The target is the archaeal DNA-directed RNA polymerase subunit Rpo11.

Target sequence: MKIQVLNHDKNVLEFKMIGERHTLPQLLKTELLANSEVEFVSYKLEHPLDNDSSFILKTKKTDPKKVLIETCKDIIKDLDNFEAAVKSLK

Starting nanobody, numbered sequentially along the chain: QVQLQESGGGLVQAGGSLRLSCAVSGSTSGILKLDWYRQAPGKQRELVASLILGFEAAYADSVKGRFTITRDNAKNTVYLQMNSLKPEDTAVYYCHAVQVDSDNPRTRIRYWGQGTQVTVSS

The predicted pose of the binder on its target:
Amino acid sequence: MKIQVLNHDKNVLEFKMIGERHTLPQLLKTELLANSEVEFVSYKLEHPLDNDSSFILKTKKTDPKKVLIETCKDIIKDLDNFEAAVKSLK
Amino acid sequence: QVQLQESGGGLVQAGGSLRLSCAVSGSTSGILKLDWYRQAPGKQRELVASLILGFEAAYADSVKGRFTITRDNAKNTVYLQMNSLKPEDTAVYYCHAVQVDSDNPRTRIRYWGQGTQVTVSS
């Protein structure tokens, strides 16, 4: 899986997630929407049979690339914490 | 299911270089993170390098500036370029992957390779 940047302006980032249809893109969209710096985020598959997803991310002030990277790090951190908490219930 | 196979380990003199490869096969969509770990004799397994979403690299302090993690999507292969090797880098190096389960996206599936030995002589 790879991210391909299509356009990077001050507050707009357009990118593809290569080889990702809905599972990881939907998780990423949900976590980006929770970030107060995000004005707008959406993804789509350009064609129904594509194996890649295309995103547009708009931010208020912060560089959208920085927002994306921090969101990905938070996703991994939150999943690690959730896994540890579930294991401790045993 | 994801399968990981390491290669490229061996014996090298201090100051030398090695490039480890991890071939990634199977159902690879949903991989959040690809890592290299290492385990020296008598020590706990430690994280060496991570590649988050195929592009954001992070490194242990002990290897920063010497090791580089990269990916070749066309070959489904993750590399660890190891330069300026030291005797303390001697370890078994493991490839590791974290995947989101498509049937339960709150669950992560972890995969380990079998490891490849790196020995750095003084």
């Amino acid at each position: 899986m790879k991210i391909q940047v299509l356009n990077h302006d001050k507050n707009v980032l357009e990118f593809k997630m290569i080889g990702e249809r809905h599972t990881l893109p939907q998780l990423l969209k949900t976590e980006l929407l929770a970030n107060s710096e995000v004005e707008f985020v959406s993804y789509k598959l350009e064609h129904p049979l594509d194996n890649d997803s295309s995103f547009i991310l708009k931010t208020k002030k912060t560089d959208p690339k920085k927002v994306l990277i921090e969101t990905c790090k938070d996703i991994i951190k939150d999943l690690d914490n959730f896994e540890a908490a579930v294991k401790s219930l045993k | 299911q994801v399968q990981l196979q390491e290669s490229g380990g061996g014996l090298v003199q201090a100051g030398g270089s090695l490039r480890l490869s991890c071939a990634v096969s199977g159902s690879t969509s949903g991989i959040l993170k690809l890592d290299w770990y290492r385990q020296a004799p008598g020590k706990q397994r430690e994280l060496v390098a991570s590649l988050i979403l195929g592009f954001e690299a992070a490194y242990a302090d002990s290897v920063k500036g010497r090791f580089t993690i990269t990916r070749d999507n066309a070959k489904n292969t993750v590399y660890l370029q190891m330069n300026s090797l030291k005797p303390e880098d001697t370890a078994v190096y493991y490839c590791h992957a974290v995947q989101v389960d498509s049937d339960n996206p709150r669950t992560r599936i972890r995969y380990w390779g079998q490891g490849t030995q790196v020995t750095v002589s003084s």

Every structure and binding outcome here is computed rather than measured.

What does L53A, which shortens a side chain in the binder's CDR2, do to the starting design?

Result: It is predicted to be damaging. Neither design docks convincingly, so contacts cannot explain why. The starting design remains the template, the best design so far.

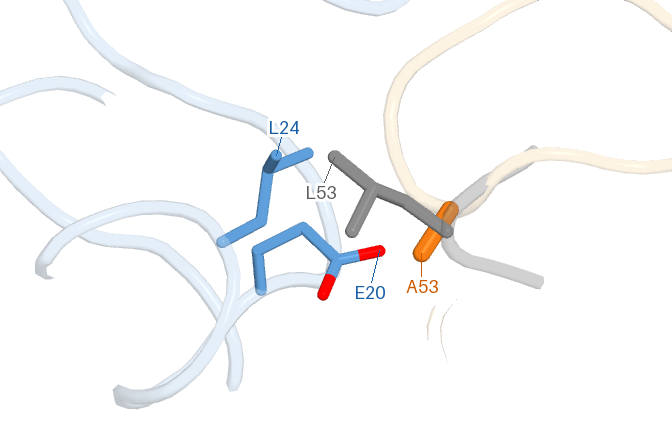
L53A near target E20 and L24, with the old binder overlaid on the new pose (old side chain gray, new orange, target residues blue). Only one of the repeated predictions is pictured each time, with dashes for its possible hydrogen bonds; the description keeps to bonds found in a majority of the models.

What about the next positions in CDR2, with G54S/F55H?

Result: The variant underperforms in silico. There is still no reliable pose to interpret, and the template stays.

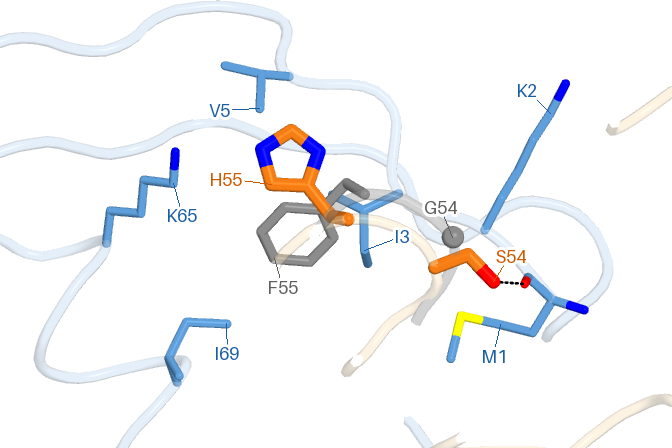
G54S/F55H near target M1, K2, I3, V5, K65 and I69.

What if position 53 becomes aromatic, with L53F?

Result: A large predicted gain makes this the template. The binder now docks, with F53 nestled against target M1, I3, M17, C72, I75 and I76 and its backbone hydrogen-bonded to that of I3. The ring probably fills this hydrophobic pocket between strands and helix better than leucine.

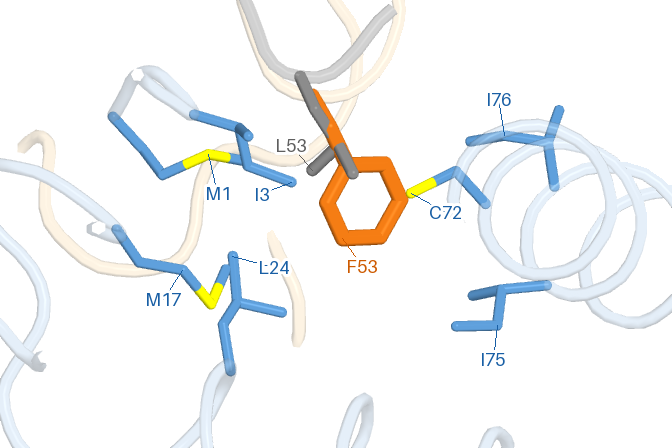
L53F among target M1, I3, M17, L24, C72, I75 and I76.

How does phenylalanine fare in CDR1, as I31F?

Result: It is predicted to be harmful and is dropped. Either side chain only grazes the target. Binder S29 loses its hydrogen bond to target E20, and F53 loses its hold on target I3, suggesting that the added bulk shifts the binder.

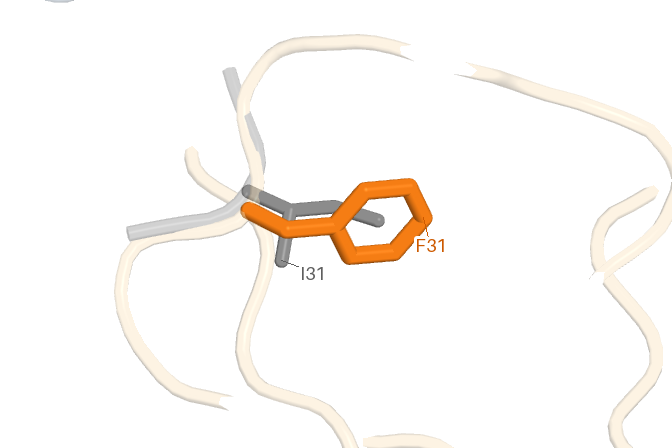
I31F, with no target residue close enough to draw.

What follows from F55R/R108T, in CDR2 and CDR3?

Result: The predicted loss is large, and the template stands. Binder F55 lay against target I3, L68, I69 and C72, while R108 formed salt bridges with target D80 and E83. Now no dependable pose emerges. A charge on that hydrophobic patch may be costly, but the substitutions are not tested separately.

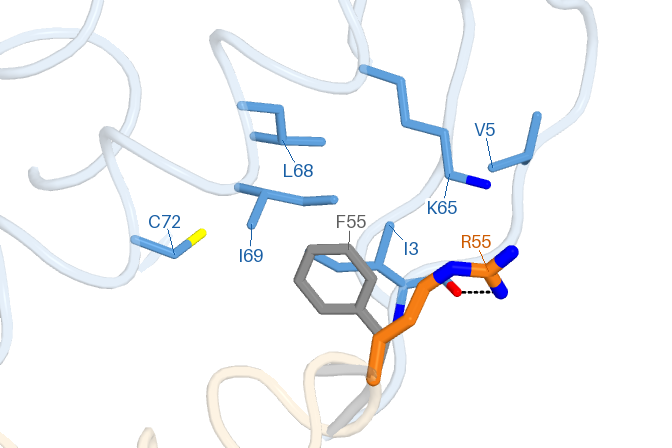
F55R near target I3, L68, I69 and C72.

How does the aliphatic pair F53L/G54V compare?

Result: It underperforms greatly in silico and is discarded. The pocket-filling ring is gone, valine replaces a glycine that skimmed target M1 and K2, and docking becomes uncertain. This fits the earlier behavior of L53, though valine may contribute.

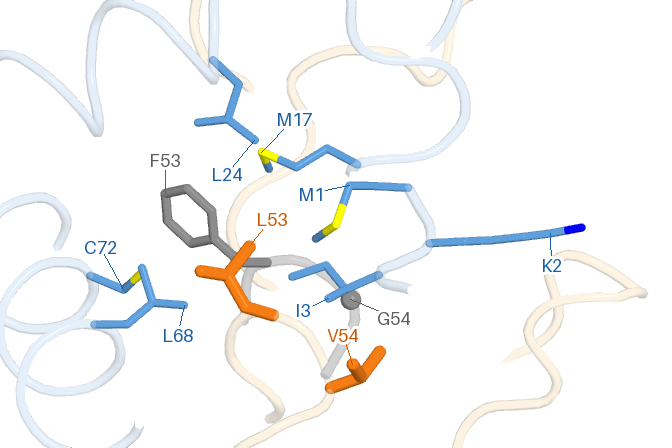
F53L/G54V near target M1, K2, I3, M17 and C72.

What happens with F55V/R110H, in CDR2 and CDR3?

Result: The pair is predicted to be damaging and is not kept. Of the target patch under F55, valine reaches only I3, which binder F53 now lets go. H110 offers a hydrogen bond to target E83 in place of salt bridges to D80 and E83. Either reduced packing or lost charge could matter.

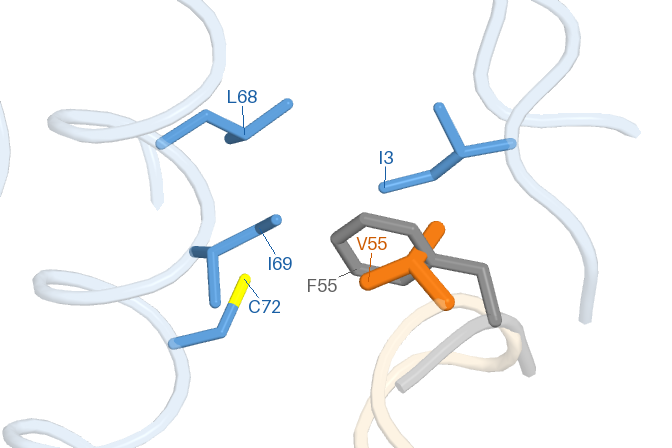
F55V near target I3, L68, I69 and C72.

And S102T/R108W, both in CDR3?

Result: The pair is predicted to be tolerated, leaving the template unchanged. Binder T102 rests more fully on target T23, while W108 keeps contact with target L79 but gives up the salt bridges. Those bridges may be dispensable, or the new packing may offset them.

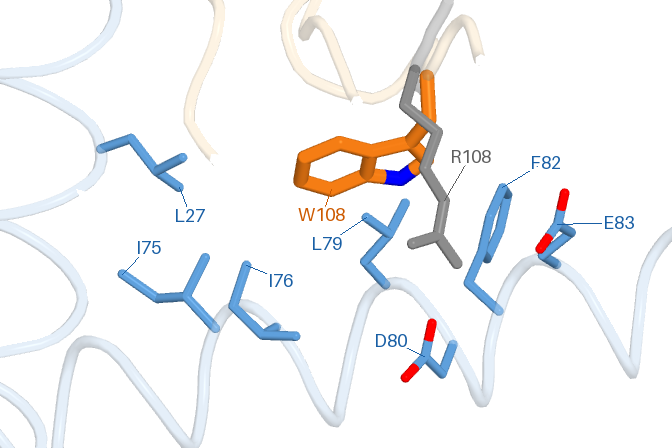
R108W near target L79, D80, F82 and E83.

What does replacing the CDR3 proline do, in P105L?

Result: It is predicted to be advantageous and joins the template. Proline only brushed target L79, whereas leucine lies against target T23 and L27, plausibly burying more nonpolar surface. Binder I52 also gains contact with target K73, although R110 loses its salt bridge to target E83.

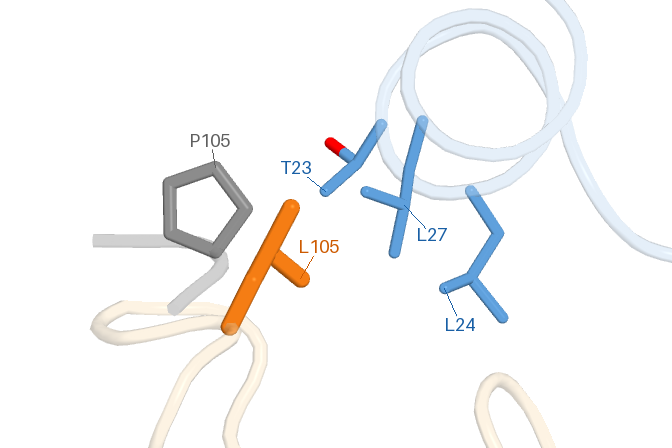
P105L near target T23, L24 and L27.

Where does L32F/L105I, in CDR1 and CDR3, lead?

Result: To a large predicted loss, so both leucines stay. I105 keeps the same partners, but binder residue 32 trades target L24 for L79. Binder I52 leaves target K73, and framework N73 loses a hydrogen bond to target K2. The ring may crowd the interface, though isoleucine could share the blame.

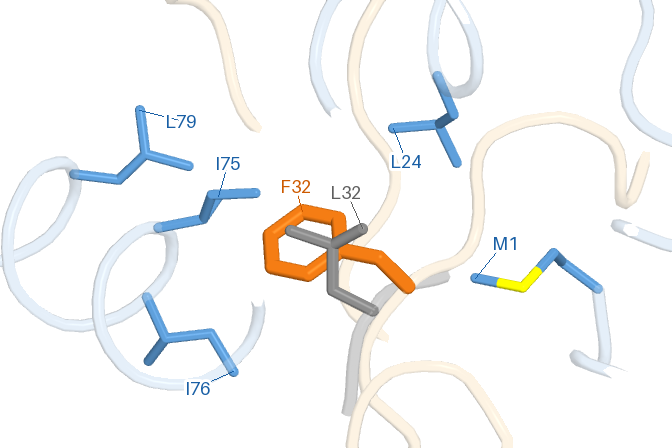
L32F near target L24, I76 and L79.

What if that ring has a different companion, in L32F/R108Y?

Result: This is predicted to be very harmful and is set aside. Y108 cannot form arginine's salt bridges, and binder F53 loses target I76 and its backbone bond to I3. Both variants containing L32F fare badly, which casts suspicion on it without isolating it.

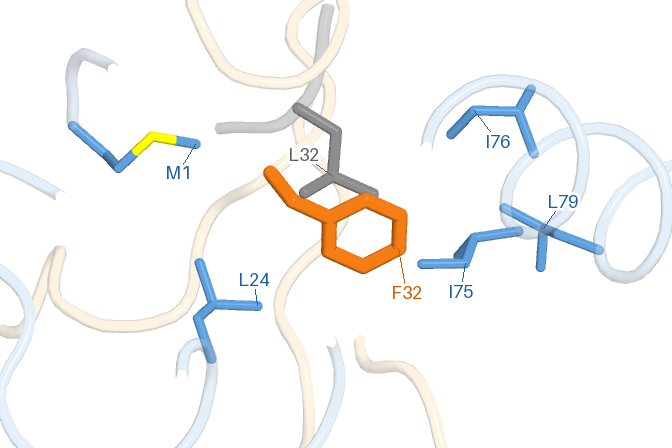
L32F near target M1, L24, I75, I76 and L79.

How does the binder respond to F53P?

Result: The substitution is predicted to be severely damaging, so F53 stays. No credible pose remains. Proline lacks both the aromatic ring and a backbone NH, so it probably compromises pocket filling and pairing with target I3.

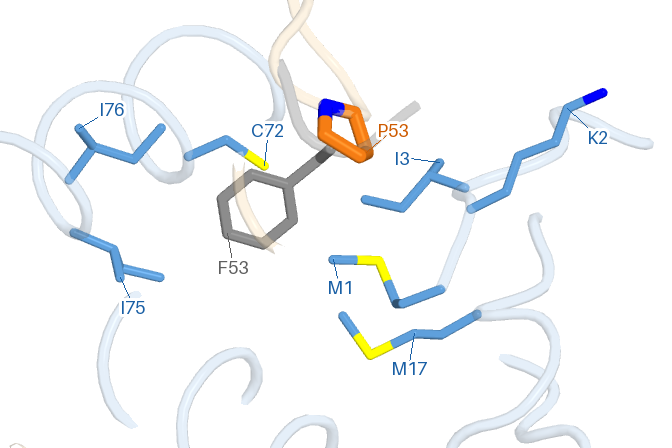
F53P overlaid on the earlier pose, near target M1, I3, M17, C72, I75 and I76.

What comes of F55W/E56L in CDR2?

Result: The variant underperforms in silico and is dropped. W55 adds target K65 to its contacts, and L56 meets target I69 as glutamate did. However, binder I52 and F53 lose target K73 and I76, respectively, so local gains may come at the neighbors' expense.

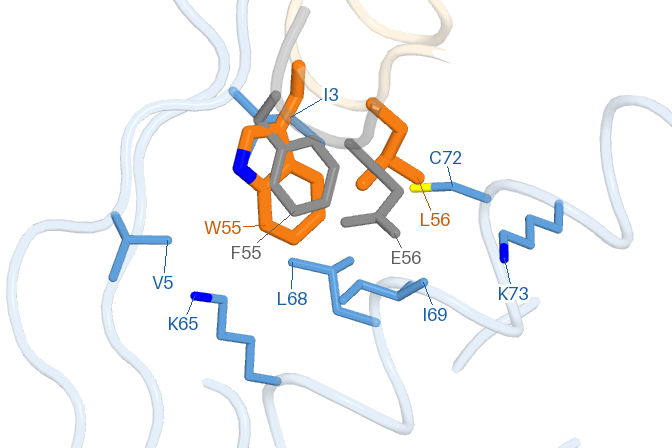
F55W/E56L near target I3, K65, L68, I69 and K73.

What does an extra methyl group do in CDR1, with S29T?

Result: It is predicted to be harmless, and the template stands. Serine's hydrogen bond to target E20 gives way to glancing contact with G19 and E20.

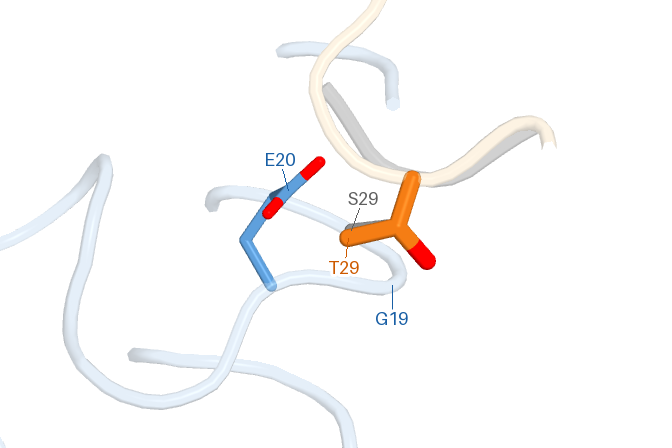
S29T beside target G19 and E20.

And removing the hydroxyl, with S29A?

Result: This too is predicted to be tolerated, without being adopted. Alanine likewise only skims target G19 and E20. Together, these variants suggest that serine's hydrogen bond contributes little.

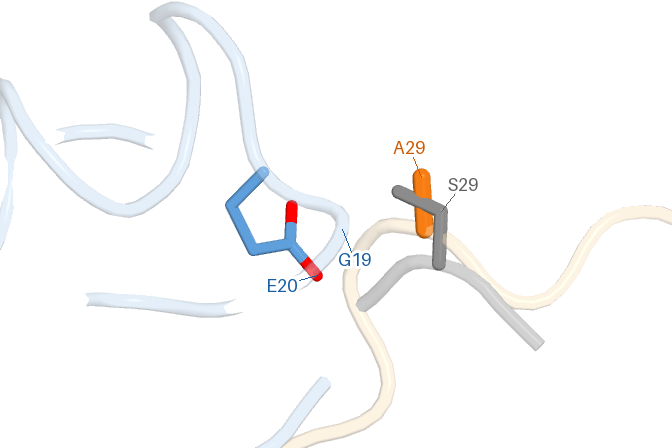
S29A beside target G19 and E20.

What is the effect of F53L/R108K?

Result: A large predicted loss leaves the template in place. K108 preserves the salt bridges to target D80 and E83. The binder still docks, but L53 loses target M17, I75 and I76 and the backbone bond to I3. An underfilled pocket seems the likelier cause.

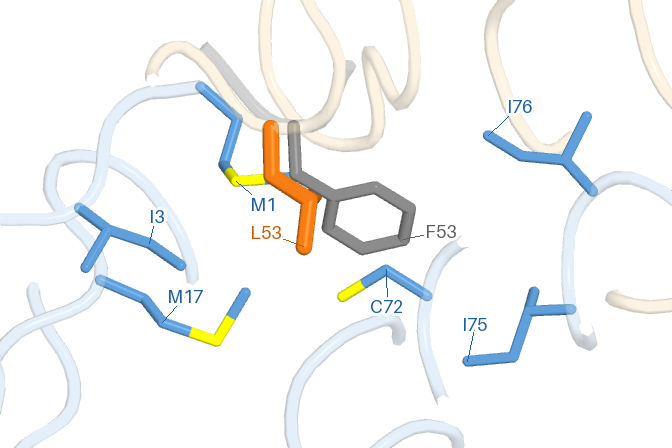
F53L among target M1, I3, M17, C72, I75 and I76.

How about G30L/A58V, in CDR1 and CDR2?

Result: The variant outperforms the template in silico and replaces it. L30 keeps glycine's backbone hydrogen bond to target E20 and adds packing against T23 and L24, while V58 just reaches target K73. Binder S29 and N73 lose their hydrogen bonds. The added nonpolar contact may outweigh that, though neither substitution is tested alone.

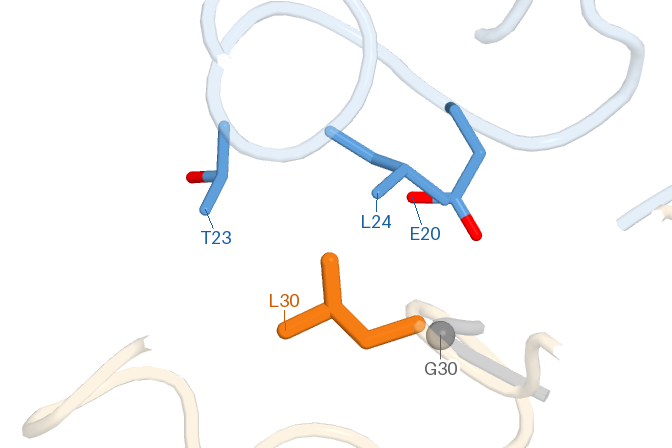
G30L near target E20, T23 and L24.

What does tryptophan do in place of the CDR2 glutamate, in E56W?

Result: It is predicted to be strongly damaging and is not kept. W56 retains target I69 and reaches K73, while binder I52 loses K73. The ring may displace I52, or the negative charge may matter; contacts alone do not explain so large a loss.

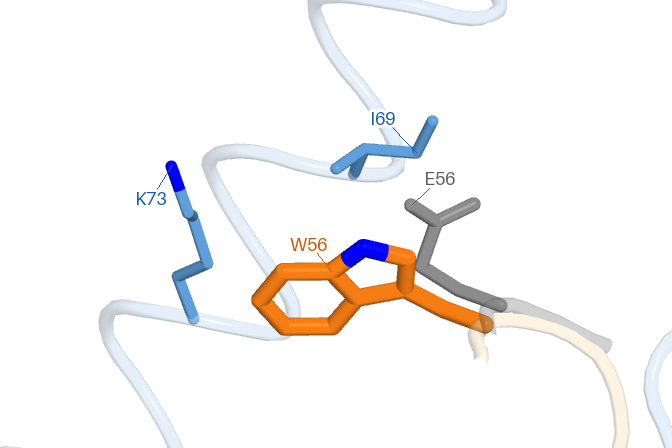
E56W near target I69 and K73.

The best design overall carries G30L/L53F/A58V/P105L. It far outperforms the start in silico, and its interface is predicted with moderate confidence.

Its sequence: QVQLQESGGGLVQAGGSLRLSCAVSGSTSLILKLDWYRQAPGKQRELVASLIFGFEAVYADSVKGRFTITRDNAKNTVYLQMNSLKPEDTAVYYCHAVQVDSDNLRTRIRYWGQGTQVTVSS

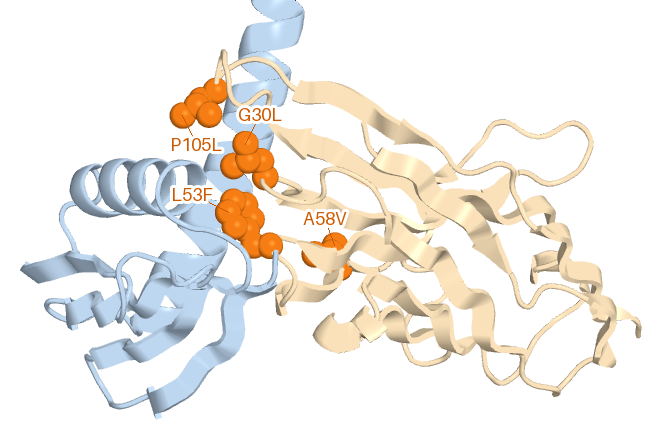
The final complex, with the target pale blue, the binder pale orange and the substituted side chains as orange spheres.

So what does this target want from a binder? Above all, the predictions favor phenylalanine at binder position 53, filling the pocket around target M1, I3, M17, C72, I75 and I76 while pairing with the I3 backbone. Beside it, binder F55 covers target I3, L68 and I69. Leucines at binder positions 30, 32 and 105 suit the surface around target T23 and L24. Binder R108 complements target D80 and E83, although its charge is not always required, and position 29 accepts serine, threonine or alanine.

The predictions disfavor leucine, alanine or proline at binder position 53, phenylalanine at 31 and tryptophan at 56. On the evidence of paired substitutions only, they also disfavor placing phenylalanine at 32 or replacing F55. Added hydrophobic bulk appears to help where it covers new surface without unseating the existing CDR2 contacts.